# Substitutions in a minibinder against a TetR family transcriptional regulator

Target, a TetR family transcriptional regulator from Actinomycetes: MSEATRRERLRAETERDILTQARALLTEKGRDSVTLRAIARELGITAPALYRYYDSREALLARLCEVVCEDLENTLGALLAEVPDTAPVDQQVYLVCRGFRRWALDHPQEFSLVFASTDGDYVAGREVAAPEEHVRDRFGRVFLEIAARLVASHPFPDEVPAGVSDLLHEDLAVYQQVLINQIEARGVRVDERTLDQAAIFHILQAWVRIYGHVALEVFGRFPFAVTNPEEMYDQMLAQLLGELGLRG

Starting minibinder, 67 residues: MFFLTFYFRDFFALMAIWRQEGRSEEGREAERALERLIRRALESESEDARKFAAAALPAFEAQRRRQ

The site combined nonpolar side chains on the target's helices (L167, V174, Y175, V178), an acidic pair (E170, D171), and loop residues including Y122, P131 and F139. The binder met it with an N-terminal loop and three helices. All structures were computed rather than measured, as was each verdict on whether a substitution strengthened, weakened or maintained binding. Each mutant was built from and compared with the running best, initially the starting design.

## S44->F and K51->H

Predicted binding was reduced by S44->F with K51->H. Binder loop residue S44 had grazed target E132, and K51 in helix 3 had rested against target N181. The mutant could not be placed reliably. A bulky phenyl ring may suit an acidic neighbor poorly, and histidine lacks lysine's reach, but the two effects were not separated.

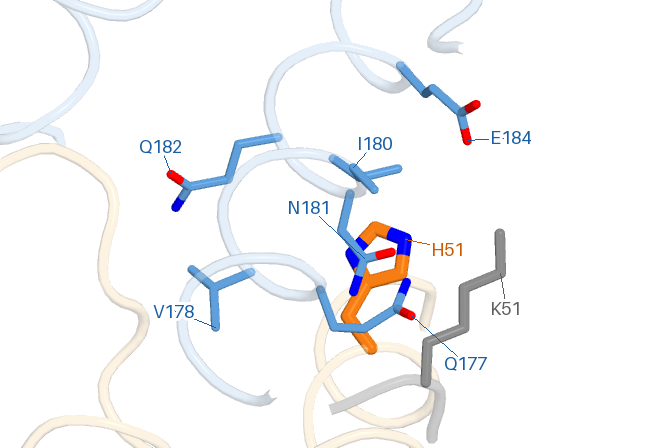
K51->H, overlaid on the earlier design's pose, near target Q177, N181 and E184, with the old side chain gray, the new one orange and target residues blue. The close-ups each come from a single predicted structure, whose polar contacts are dashed; the text follows the consensus of the predictions, so the two can differ.

## A13->I

A13->I was computed to be unfavorable. This alanine in binder helix 1 had made only glancing contact with target Y122. Isoleucine gave no dependable model of the complex, possibly because its branched side chain needed more room than the position offered.

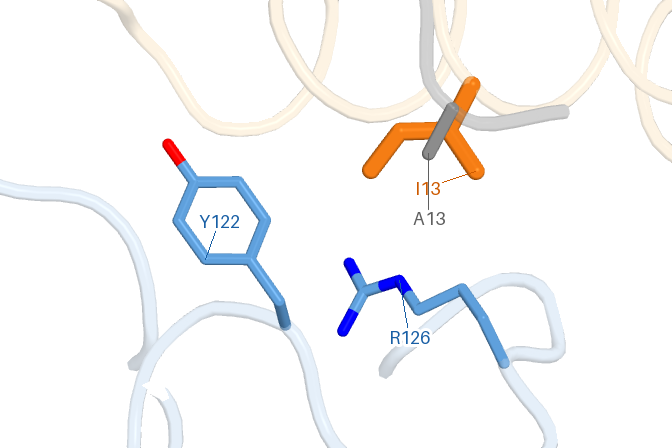
A13->I with target Y122 and R126.

## F11->V and E29->D

Together, F11->V and E29->D were predicted to be damaging, and the binding mode became uncertain. Binder F11 in helix 1 had lain against target V174, while E29 in helix 2 had no persistent partner on the target. Valine may have been too short to cover V174, although aspartate's poor helix propensity could also have contributed.

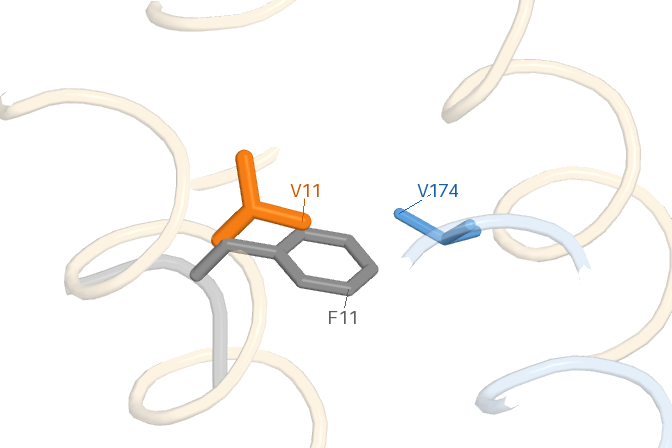
F11->V with target V174.

## F3->E and R40->F

The mutant carrying F3->E and R40->F had reduced predicted binding. Binder F3, in the N-terminal loop, had contacted target L179 and L204. R40 in helix 2 had lain against target P131 and hydrogen-bonded to the backbone of V128. No reliable complex emerged. Either a charge among leucines or the loss of a hydrogen-bond donor could have been responsible.

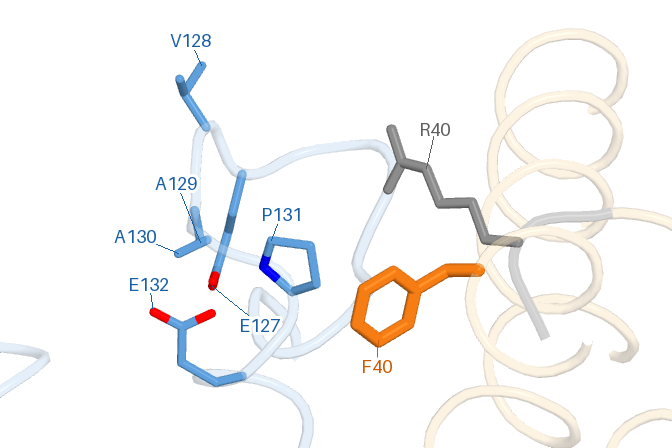
R40->F beside the target loop from E127 to E132.

## E29->L

On its own, E29->L was computed to be unfavorable. Binder E29 had made no lasting target contact, and the mutant's placement was uncertain, so contacts did not explain the result. It did caution against blaming F11->V alone for the earlier pair that included E29->D.

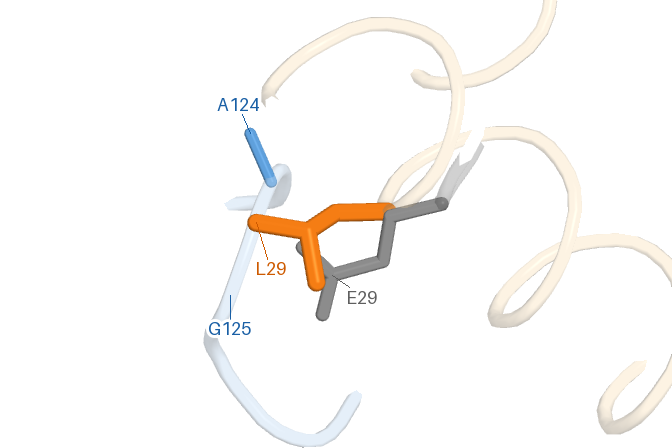
E29->L with target A124 and G125.

## F2->I and A55->L

Combining F2->I with A55->L reduced predicted binding. Binder F2 had sat against the target aromatics F115 and W207, and A55 in helix 3 against target Q177. The new contacts could not be modelled with confidence. Loss of aromatic packing and crowding by the larger leucine were both plausible causes.

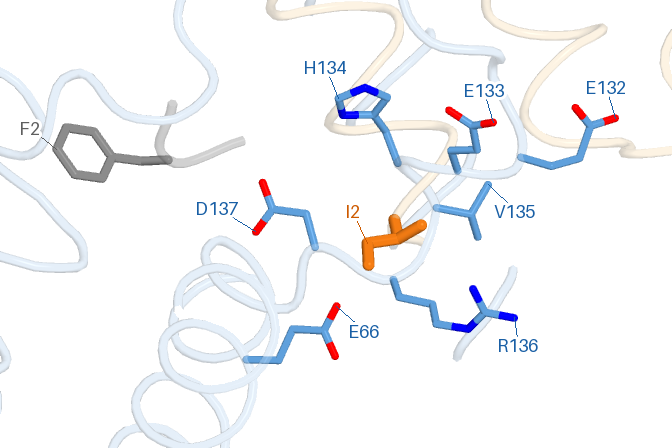
F2->I, overlaid on the earlier design's pose, with target E66 and residues E132 to D137.

## L14->M

L14->M was predicted to be damaging. The leucine, in binder helix 1, had leaned on the ring of target Y122, and the mutant yielded no trustworthy complex. Methionine is also nonpolar but more flexible, so it may have supported the ring less well. The starting design remained the running best.

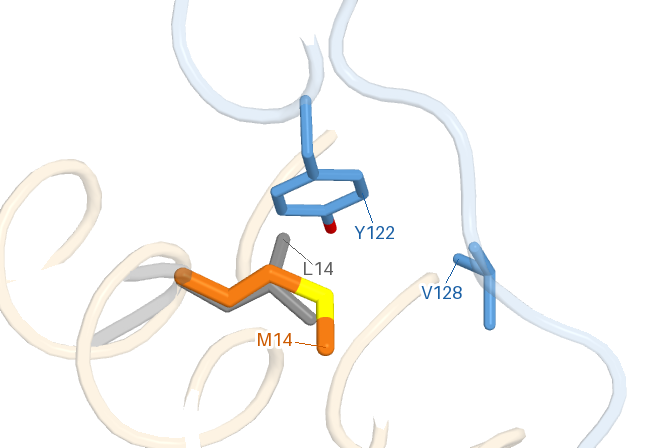
L14->M with target Y122 and V128.

## A41->G

Predicted binding was improved by A41->G. The alanine in binder helix 2 had pressed against target P131, which glycine only brushed. Elsewhere, binder L37 gained contact with target V128, while binder F3 lost contact with target L179. Removing the methyl group may have let helix 2 settle better along the target loop. This mutant became the running best.

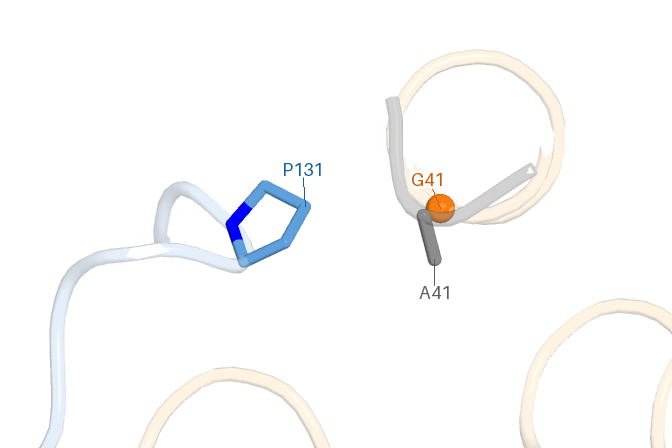
A41->G with target P131.

## A13->I in the G41 background

Added to the new running best, A13->I was computed to be strongly unfavorable. Binder A13 had again only skimmed target Y122, and isoleucine again left the complex unresolved. The repeat suggested that a light contact did not imply room for a branched side chain.

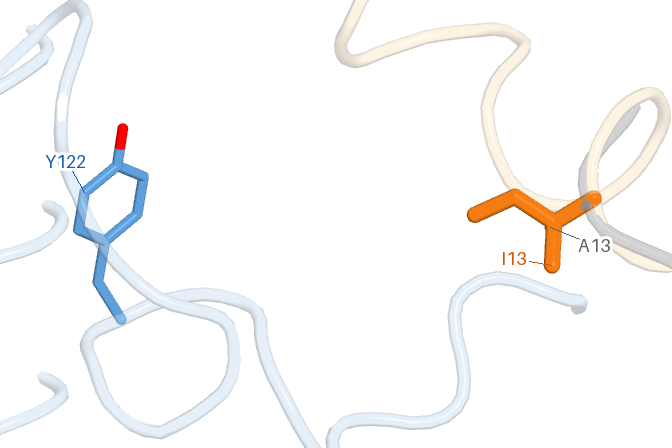
A13->I with target Y122.

## A62->T and Q63->V

A62->T with Q63->V greatly reduced predicted binding. In binder helix 3, A62 had lightly touched target E170, and Q63 target L167. The mutant had no credible bound arrangement. Both new residues are beta-branched and may have destabilized the helix, though neither was tested alone.

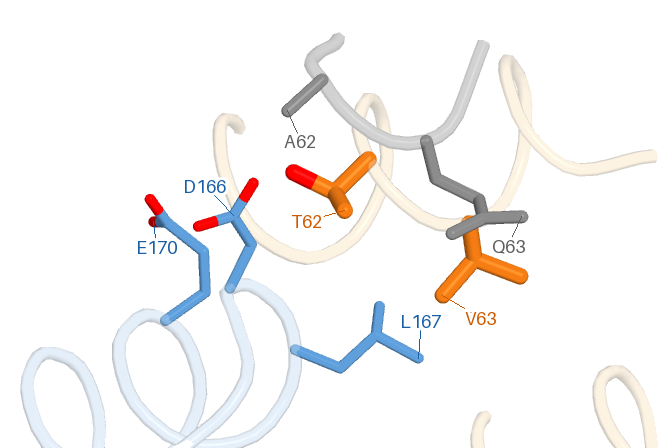
A62->T and Q63->V with target D166, L167 and E170.

## F11->Y and E21->G

The pair F11->Y and E21->G was predicted to be advantageous. Binder Y11 kept the contact with target V174, and position 21, also in helix 1, had no stable target contact before or after. In helix 3, binder D48 gained packing and a backbone hydrogen bond with target N181, while binder K51 shifted from N181 to target Q177. These distant changes suggested a small repositioning that could not be assigned to either substitution. Both were carried forward.

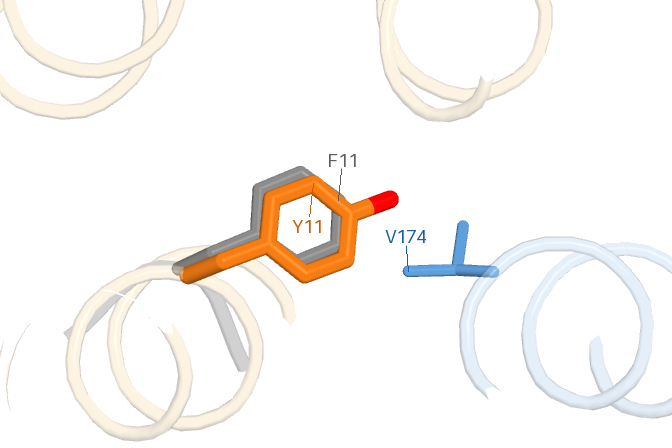
F11->Y with target V174.

## F8->E

F8->E greatly improved predicted binding. Like the phenylalanine before it, the glutamate in binder helix 1 lay against target V178. Binder L4, T5 and A13 gained packing with target Y175, V135 and Y122, respectively, although binder D10 lost its salt bridge to target R126.

E8 formed no salt bridge with the target, so the benefit was probably indirect. Its methylene groups could still cover the valine, while removal of the bulky ring may have let the N-terminal loop and helix 1 seat more closely. The substitution joined the running best.

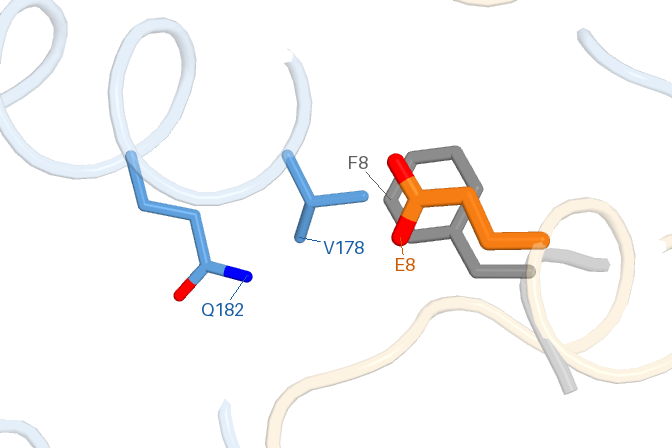
F8->E with target V178 and Q182.

## F12->M and F52->S

F12->M with F52->S was predicted to be severely damaging. Binder F12 in helix 1 had contacted target D171, V174 and Y175, and F52 in helix 3 had covered target V174 and V178. Without these rings, the binder could not be positioned reliably. They probably formed a shared hydrophobic center of the interface, but their individual contributions were not resolved.

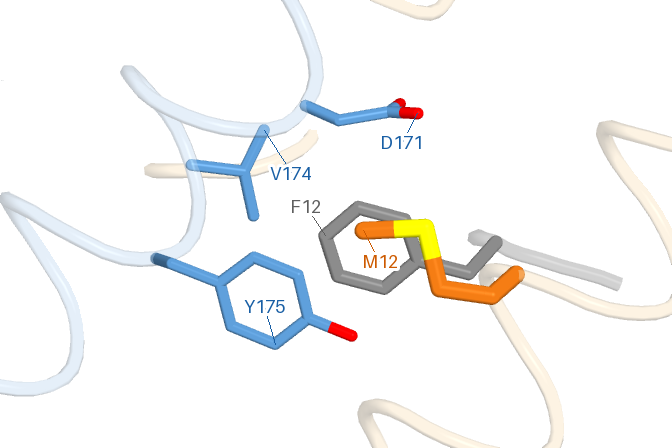
F12->M with target D171, V174 and Y175.

## F3->L

Predicted binding was essentially unchanged by F3->L. In the running best, binder F3 contacted target Y175, V178 and L179 and made a backbone hydrogen bond to Q182. Leucine kept L179 and otherwise turned to target G140 and L144, while binder F2 gained a backbone hydrogen bond to Y175. One set of contacts apparently compensated for the other, and the substitution was not retained.

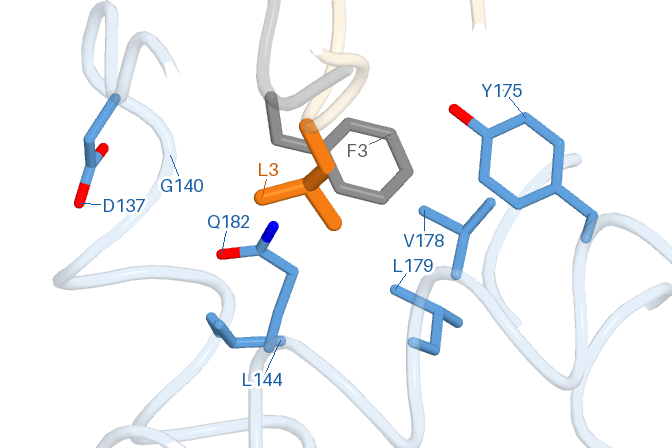
F3->L with target G140, L144, Y175, V178, L179 and Q182.

## R66->M

R66->M was computed to be highly unfavorable. The arginine in binder helix 3 had lain along target L167 and formed a salt bridge with E170. Methionine preserved the nonpolar contact but not the bridge. Binder F12 also lost contact with target D171, while binder R9 gained a hydrogen bond to the backbone of target G120. The missing charge pair was the likeliest cause of the decline.

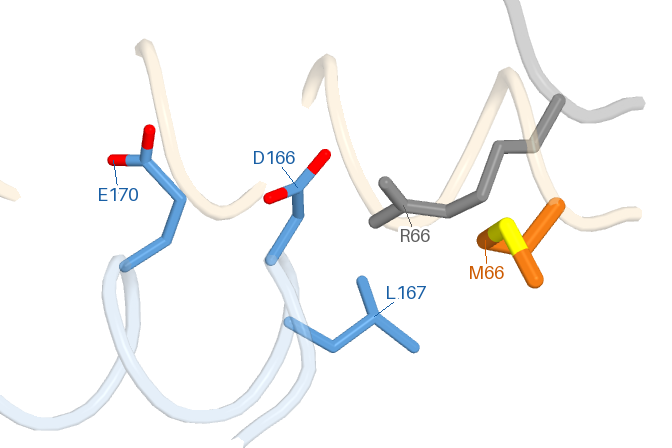
R66->M with target D166, L167 and E170.

## R40->K

R40->K was predicted to be tolerated, with no clear gain. In the running best, binder R40 formed a salt bridge with target E127 and rested on P131. Lysine gave up the bridge but contacted both V128 and P131. Binder M1 also reached target Y175, and binder R9 hydrogen-bonded to the backbone of target G120. These gains may have offset the loss, and the running best kept R40.

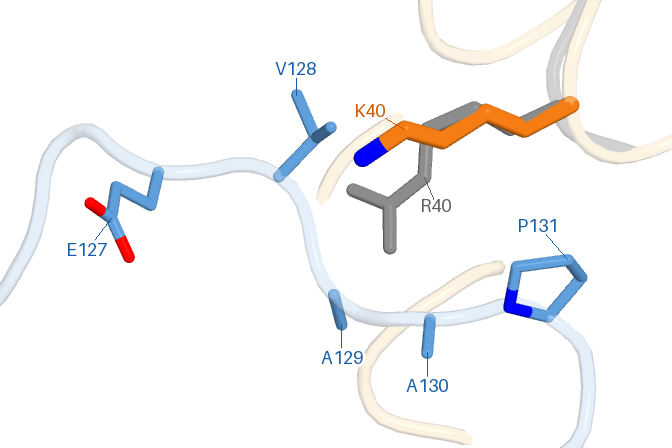
R40->K with target E127, V128 and P131.

## F2->Y

F2->Y left predicted binding about unchanged. Binder F2 had contacted target F139, whereas tyrosine also reached F115 and W207 and hydrogen-bonded to the latter. Binder R9 gained contacts with target G120 and D121, including a hydrogen bond to the G120 backbone. Why the added contacts brought no advantage was unclear, and the substitution was not adopted.

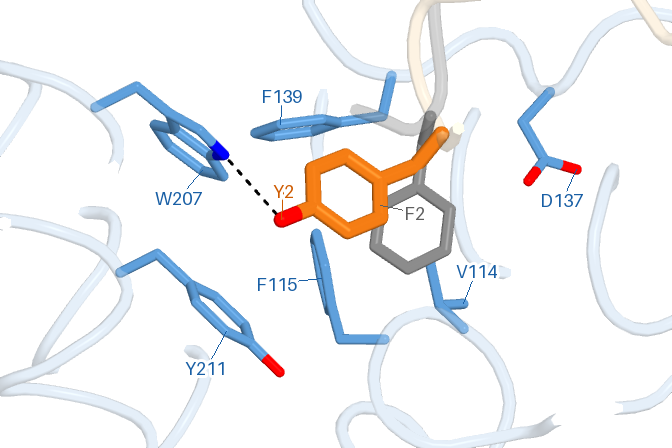
F2->Y with target F115, F139 and W207.

## The design with F8->E, F11->Y, E21->G and A41->G

Best design overall: MFFLTFYERDYFALMAIWRQGGRSEEGREAERALERLIRRGLESESEDARKFAAAALPAFEAQRRRQ

Its predicted binding was greatly improved over that of the starting design, and its interface was modelled with confidence.

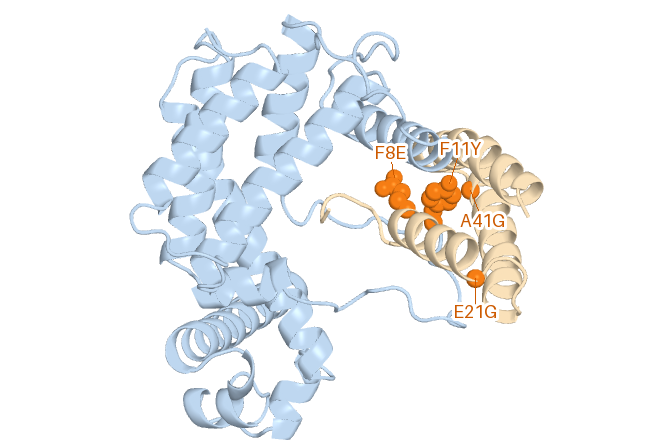
The final complex, with the target pale blue, the binder pale orange and the side chains that differ from the start as orange spheres.

## What the predictions favored

On the target's helical surface, the predictions favored aromatic residues at binder positions 11, 12 and 52 around target V174, although that evidence came from paired substitutions. At binder position 8, beside target V178, glutamate was much preferred to phenylalanine. The target's acidic patch called for positive charge: binder R66 paired with E170 and was poorly replaced by methionine, while R19, never varied, bridged to both E170 and D171.

Along the target loop, the preferred binder residues were alanine at 13 and leucine at 14 against Y122, and glycine at 41 beside P131. There was more latitude at binder position 2 (phenylalanine or tyrosine), position 3 (phenylalanine or leucine) and position 40 (arginine or lysine).

The predictions argued against isoleucine at binder position 13, methionine at 14 or 66, leucine at 29, beta-branched residues at 62 and 63 together, and removing both rings at 12 and 52. Overall, they favored a nonpolar center flanked by complementary charge, with little bulk at binder positions 13 and 41, where the target loop came close.